# Substitutions in a nanobody against a Lamin Tail Domain

The target is a Lamin Tail Domain from Hymenobacter.

Target sequence: MGIKIKHELGLSITSVENEKDNEEKVEKIFVKASRNVNLGDYLIYDATFDDDEGLSNRGRHVYRFPKCELAEGQRAVLRIEEGVRSPIPVTFGGKPGFRFYWGRKGPVINNGGDKLTLVEIKGSSVHTA

Starting nanobody, numbered sequentially rather than by an antibody scheme: QVQLVESGGGLVQAGGSLRLSCGASGTTGRIPIMGWYRQASGKQRELVASILISGATDYADSVKGRFTISRDNAKNTVYLQMNSLKPEDTAVYYCKAWVVEGYDVLAYWGQGTQVTVSS

A model of the two together, with the target as the first chain:
Amino acid sequence: MGIKIKHELGLSITSVENEKDNEEKVEKIFVKASRNVNLGDYLIYDATFDDDEGLSNRGRHVYRFPKCELAEGQRAVLRIEEGVRSPIPVTFGGKPGFRFYWGRKGPVINNGGDKLTLVEIKGSSVHTA
Amino acid sequence: QVQLVESGGGLVQAGGSLRLSCGASGTTGRIPIMGWYRQASGKQRELVASILISGATDYADSVKGRFTISRDNAKNTVYLQMNSLKPEDTAVYYCKAWVVEGYDVLAYWGQGTQVTVSS
């Protein structure tokens, strides 16, 4: 296993939008694959700044994508709203991609303050308490 | 277990036509996207065409206007009508399906069917 912390991830956040959708304001996070990836290897969490330490290491909200293959150049959108848990196929400029619902009411992304961190998961373990 | 079975490949002269079919079995879930890929000897597998369950299509530039992808959602079957075939279309053609399983979307591949276009 090589060191990947110096390399670009296979997925990136390309934009974050708060546009109207049927007269409702919906926060959206757009991602794009720069190589073939499985979205299940990625999570997004929000953090904010601590006044005396910069970016907080205490996560507030976390979304982990389900397994979903994206080919190089494919896109997806994560909508911060209630919705179905299964990914929905959509198009981005005529190209196939997927829409996901975070499954929570917004807002998660505060105006002007929060940072979104995209994490590639190399491994995980589960402990039942 | 989801299985994809391609059919319709074969040998054809340049300018001819073939119709590929791929049936998906072993799932009760929806199949949001199906597609055809091809791999010529010594090359990487490339997208030929894809189609969403809604009917929206996408084509590689090299086949646009000559190939038509379609699907029968009731049969979980995708088709590729290949017209005006060229020797450069010679490849193994693979069916791919993205299948919803629980909260995941998992990709499955067929075994491939050979298409050979003679000059």

All structures and binding effects here come from computer predictions of the complex, not from measurement.

## Mutant 1: D104T+V105I

Seemingly, the predicted affinity of D104T+V105I is far lower than that of the starting design. Both substitutions lie in the binder's CDR3. Asp104 rests against target Lys67 and hydrogen-bonds to its backbone. Val105 makes a backbone-to-backbone hydrogen bond with the same lysine and nestles among target Cys68, Pro87 and Phe98.

Threonine removes a negative charge and isoleucine adds bulk. The mutant has no reliable modelled placement on the target, and we cannot separate the two effects.

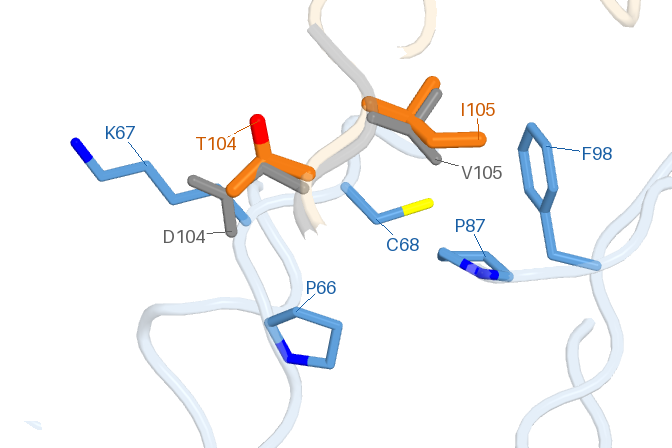
D104T+V105I beside target Lys67, Cys68, Pro87 and Phe98, with old side chains gray, new ones orange and target residues blue. Throughout, dashed lines are the polar contacts of just the one model drawn; only those that persist from model to model count as bonds in the text.

## Mutant 2: D58N

With D58N, the binder is predicted to bind about as avidly as before. Asp58, in CDR2, touches target Lys95 and Pro96 and forms a salt bridge with the lysine. Asparagine, similar in size but neutral, loses that bridge and lies against target Gly94 and Pro96.

The bridge therefore appears dispensable, perhaps because water competes for the charges or the new contact compensates. We keep the starting design.

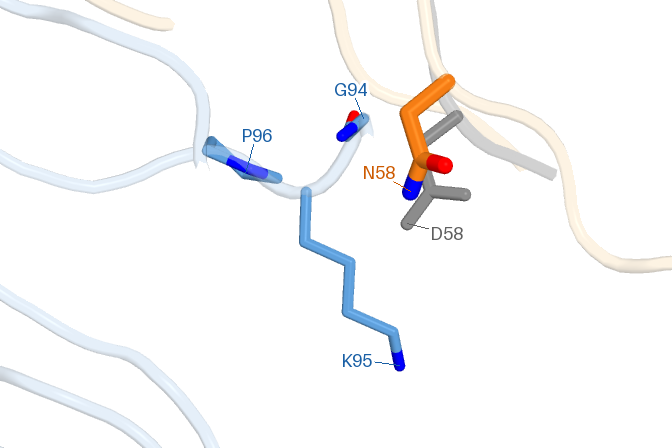
D58N near target Gly94, Lys95 and Pro96.

## Mutant 3: D104A

Following D104A, computed binding is sharply reduced. Alanine lacks the CDR3 aspartate's carboxylate and offers less surface to target Lys67, and no dependable binding arrangement emerges. This substitution stands alone, so we can infer that the Asp104 side chain matters, possibly by holding the loop against the lysine.

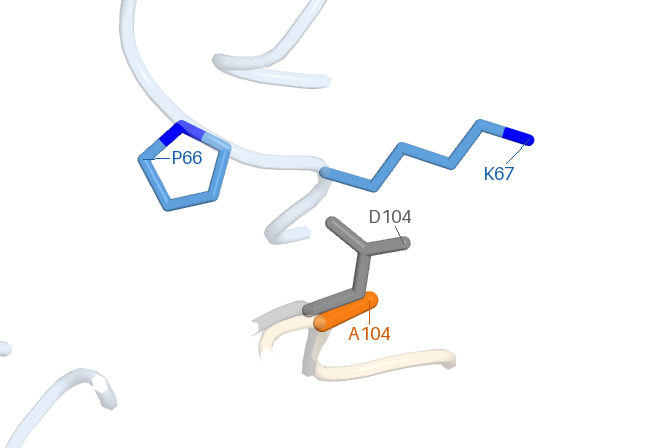
D104A beside target Pro66 and Lys67.

## Mutant 4: L52Y+D104G

Given L52Y+D104G, predicted binding drops steeply. Leu52, in CDR2, sits on a nonpolar patch formed by target Pro89, Val90 and Pro96. Tyrosine brings a larger ring with a polar tip, while glycine removes the side chain facing target Lys67 and loosens CDR3.

The mutant's position on the target is uncertain. Losing Asp104 could be explanation enough, so we learn little about Tyr52.

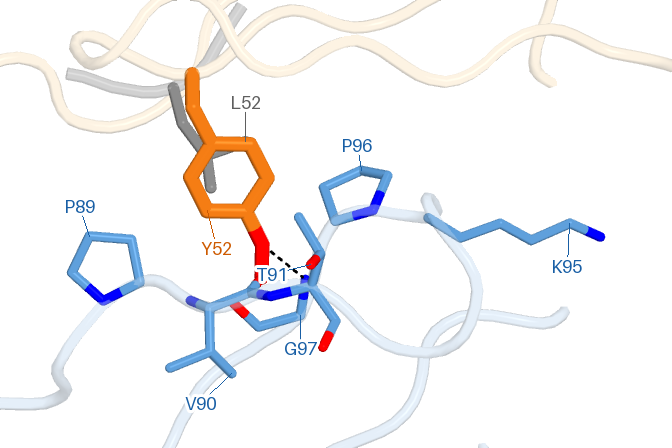
L52Y among target Pro89, Val90, Lys95 and Pro96.

## Mutant 5: V105G

The V105G mutant is expected to bind much less avidly than the starting design. Glycine retains the backbone groups that pair with target Lys67, but has no side chain to set against target Cys68, Pro87 and Phe98. The modelling cannot place it with confidence. A plausible reading is that the backbone bond needs the support of a well-fitted nonpolar side chain.

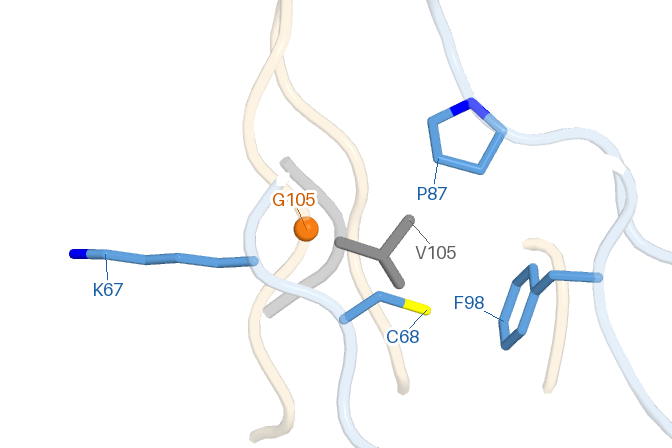
V105G, overlaid on the earlier design's pose, with target Lys67, Cys68, Pro87 and Phe98.

## Mutant 6: V100N+V105H

The modelled affinity of V100N+V105H appears far lower than that of the starting design. Binder Val100, in CDR3, only grazes target Ser86, whereas Val105 occupies the nonpolar site by target Pro87 and Phe98. Both replacements are more polar, and histidine is also larger.

No convincing complex results. His105 is the more natural suspect, given its location, but the pair does not isolate it.

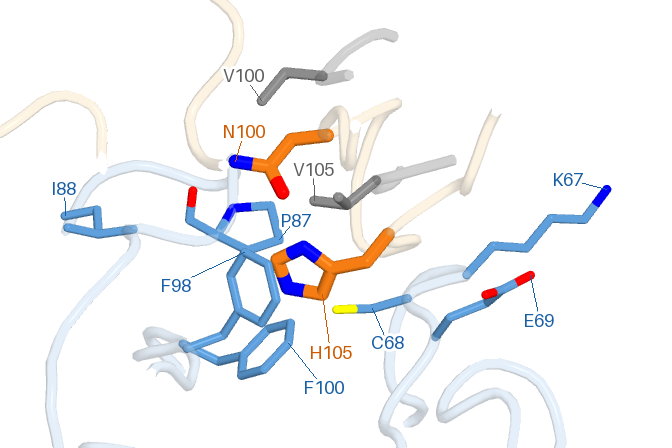
V100N+V105H, overlaid on the earlier design's pose, with target Lys67, Cys68, Pro87 and Phe98.

## Mutant 7: I33V

With I33V, the binder is predicted to bind far less avidly. Ile33, in CDR1, leans on target Phe98. Valine keeps the branch near the backbone but is one carbon shorter, and this mutant finds no well-defined binding position. The side chain may need its full reach to meet the aromatic ring. Notice how much a chemically conservative substitution can change a prediction.

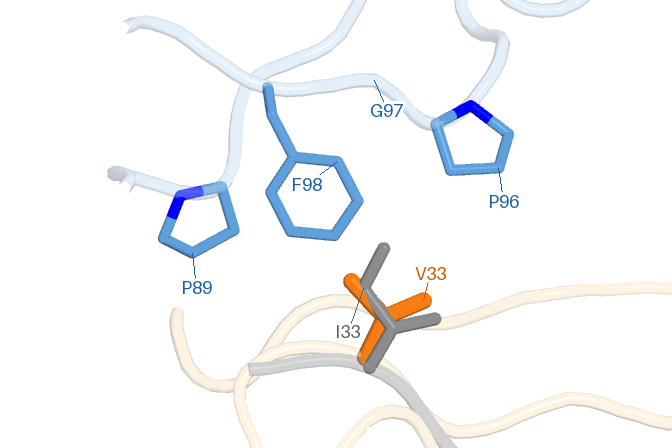
I33V near target Pro89, Pro96 and Phe98.

## Mutant 8: I33F+S50D

Following I33F+S50D, predicted binding is greatly weakened. Phenylalanine puts a rigid ring where Ile33 meets target Phe98. Aspartate puts a charge where Ser50, in CDR2, brushes target Pro96.

The modelled complex is unreliable. Crowding by the ring or the cost of shielding a charge from water could each be responsible.

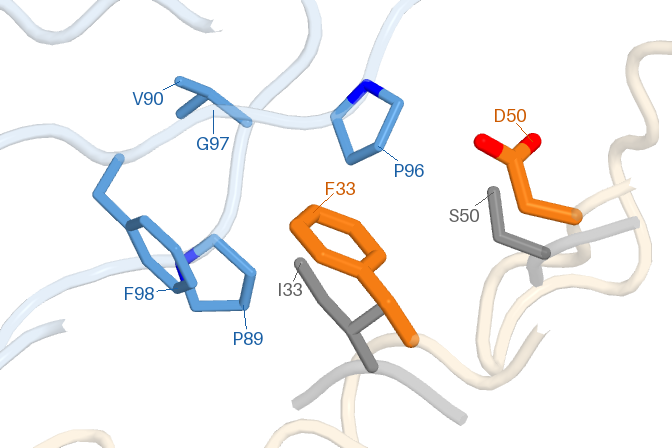
I33F+S50D facing target Pro89, Val90, Pro96 and Phe98.

## Mutant 9: G29F+Y103K

Given G29F+Y103K, predicted binding rises. Position 29, in CDR1, makes no consistent target contact as either glycine or phenylalanine. In CDR3, Tyr103 lies against target Arg85 and hydrogen-bonds to it, whereas Lys103 rests on target Pro66, a nonpolar ring that can suit the hydrocarbon part of a lysine.

Elsewhere, binder Leu47 gains contact with target Ala71, and binder Lys64 comes near the like-charged target Lys95. These shifts suggest a slight repositioning, but neither substitution can take the credit alone. We carry both forward, and this becomes the best design so far.

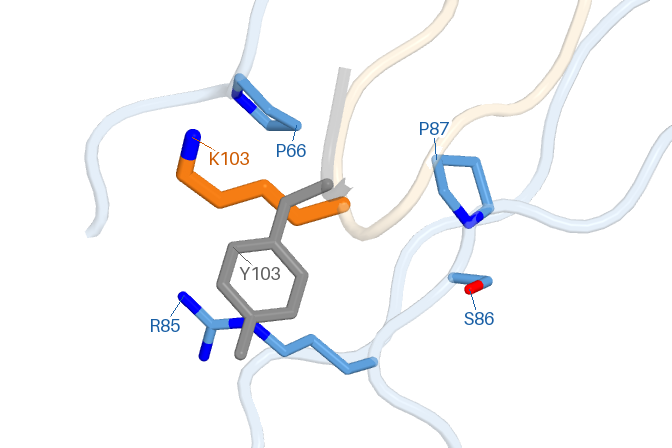
Y103K with target Pro66, Arg85, Ser86 and Pro87.

## Mutant 10: K103S

The K103S mutant is expected to bind much less avidly than the best design so far. Serine is probably too short to reproduce the contact of Lys103 with target Pro66, and the predicted placement becomes uncertain. Both tyrosine and lysine support a complex here, so reach may matter more than positive charge.

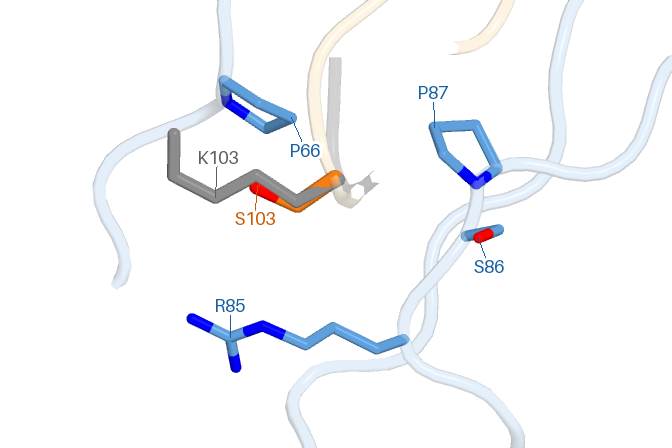
K103S near target Pro66 and Arg85.

## Mutant 11: V105Q

Seemingly, V105Q has a far lower predicted affinity than the best design so far. Glutamine brings a longer, polar side chain to the site where valine meets target Cys68, Pro87 and Phe98, and no trustworthy complex is found. Its amide would probably lack hydrogen-bond partners there. Together with V105G, this points to a need for compact, nonpolar bulk.

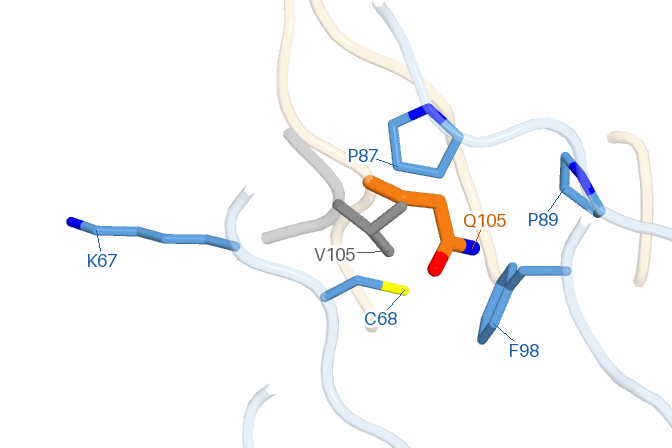
V105Q among target Lys67, Cys68, Pro87 and Phe98.

## Mutant 12: G102D

With G102D, the binder is predicted to bind less avidly. The backbone of Gly102, in CDR3, hydrogen-bonds to target Ser86, and aspartate preserves that bond. However, binder Lys103 now approaches target Arg85, bringing positive charges together. Aspartate allows fewer backbone angles than glycine and may reshape the loop enough to cause this. We keep Gly102.

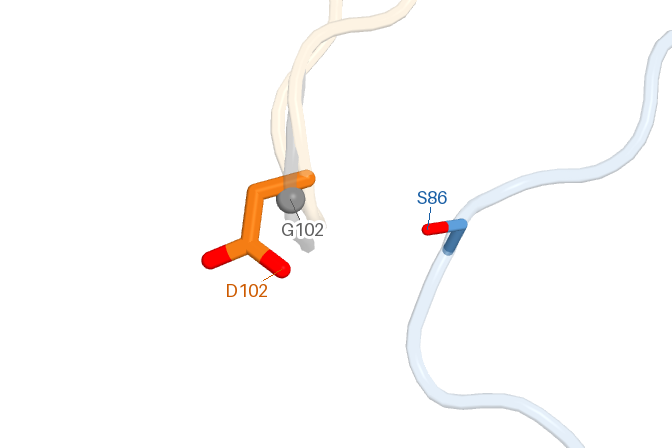
G102D beside target Ser86.

## Mutant 13: A107E

Following A107E, computed binding is strongly reduced. Ala107, in CDR3, sits against target Glu69, which also forms a salt bridge with binder Lys96. The mutant cannot be placed reliably. A larger, negative side chain next to Glu69 would probably bring both crowding and repulsion.

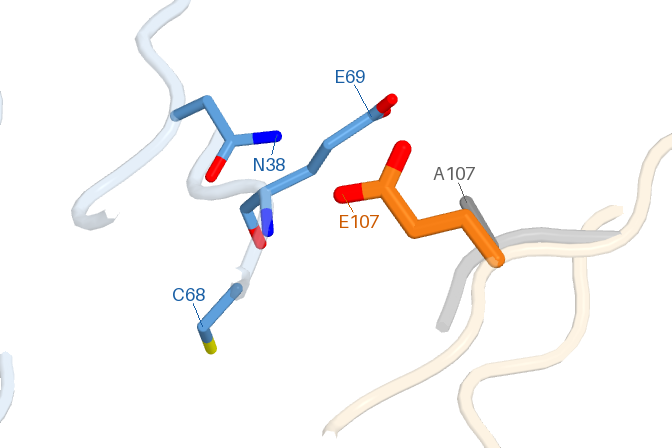
A107E, overlaid on the earlier design's pose, with target Asn38, Cys68 and Glu69.

## Mutant 14: D104R

Given D104R, predicted binding falls sharply. Arginine replaces the short, acidic residue that hydrogen-bonds to the backbone of target Lys67 with a long, positive one, and no clear binding arrangement remains. Repulsion from the lysine may contribute, but neutral alanine also fares badly, so the simpler inference is that the aspartate itself is needed.

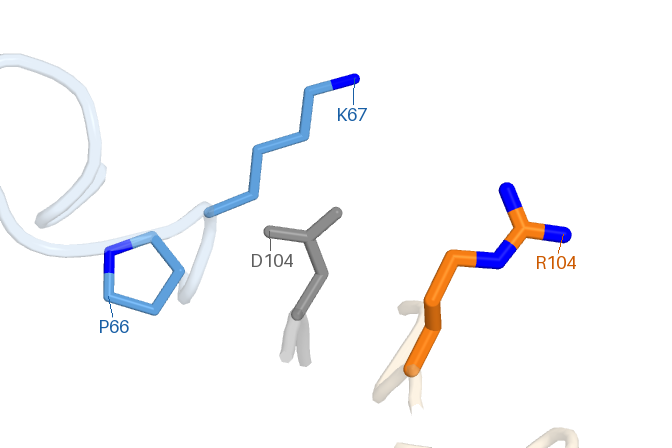
D104R, overlaid on the earlier design's pose, with target Pro66 and Lys67.

## Mutant 15: D58N+V105H

The D58N+V105H mutant is expected to bind far less avidly than the best design so far. Asn58 gives up the charge that pairs with target Lys95, and His105 puts a polar ring where valine meets target Cys68, Pro87 and Phe98. The modelling again leaves the complex unresolved.

D58N alone makes little difference in the starting design, so histidine is the likelier cause, although the background here differs.

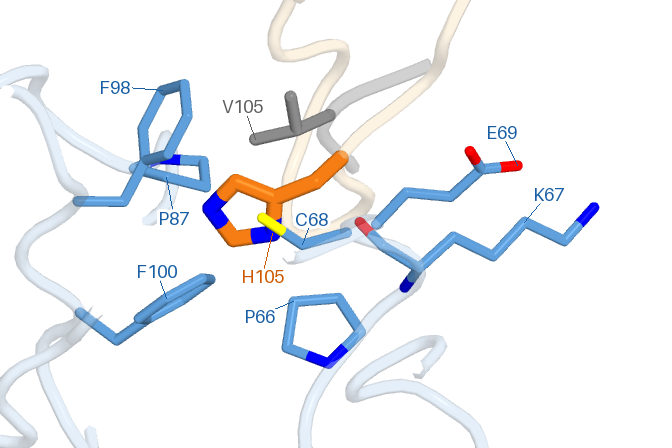
V105H, overlaid on the earlier design's pose, with target Lys67, Cys68, Pro87 and Phe98.

## Mutant 16: I33L

The modelled affinity of I33L appears far higher than that of the best design so far. In that design, Ile33 of CDR1 touches target Pro96 and Phe98. Leucine touches the same residues, so the contacts alone do not explain the gain.

Leucine is an isomer of isoleucine that branches one carbon farther from the backbone. It may fit this surface better while keeping the reach that valine lacks. We carry it forward.

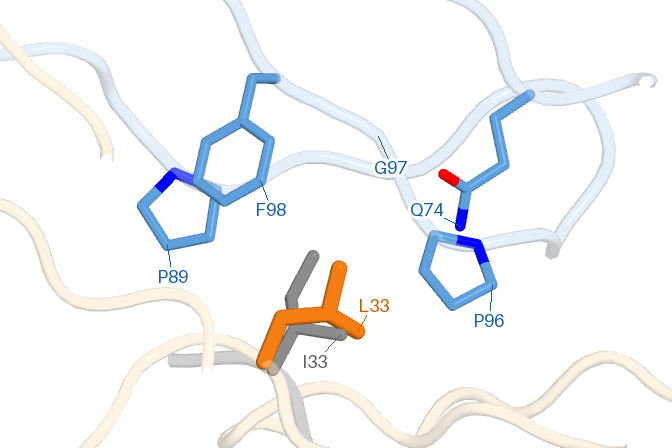
I33L facing target Pro96 and Phe98.

## The final design

The best design overall is G29F+I33L+Y103K. It is predicted to bind far better than the starting design, with a confidently modelled interface.

Final sequence: QVQLVESGGGLVQAGGSLRLSCGASGTTFRIPLMGWYRQASGKQRELVASILISGATDYADSVKGRFTISRDNAKNTVYLQMNSLKPEDTAVYYCKAWVVEGKDVLAYWGQGTQVTVSS

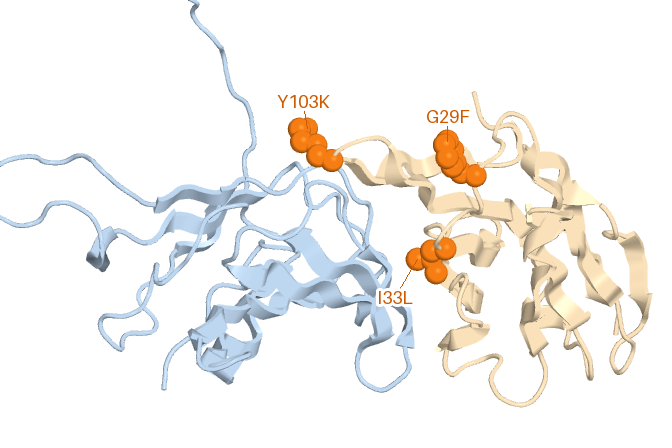
The whole final complex, with the target pale blue, the binder pale orange and the side chains that differ from the start as orange spheres.

## What this target wants from a binder

The predictions favor a CDR3 anchored along target residues 66 to 69. Keep the short, acidic Asp104 at target Lys67 and the compact, nonpolar Val105 against target Cys68, Pro87 and Phe98. Position 103 seems to need a long side chain, with lysine favored when accompanied by Phe29. Glycine suits position 102, and small, neutral Ala107 suits the space beside target Glu69.

They also favor nonpolar cover for target Pro89, Pro96 and Phe98, with leucine the best residue tried at binder position 33. Binder Pro32, Leu52 and Trp98 share this surface, and Lys96 pairs with target Glu69, but their individual contributions remain untested. The salt bridge from binder Asp58 appears optional.

On these predictions, avoid replacing Asp104, making position 105 polar or removing its side chain, shortening positions 33 or 103, and placing acidic residues at 102 or 107.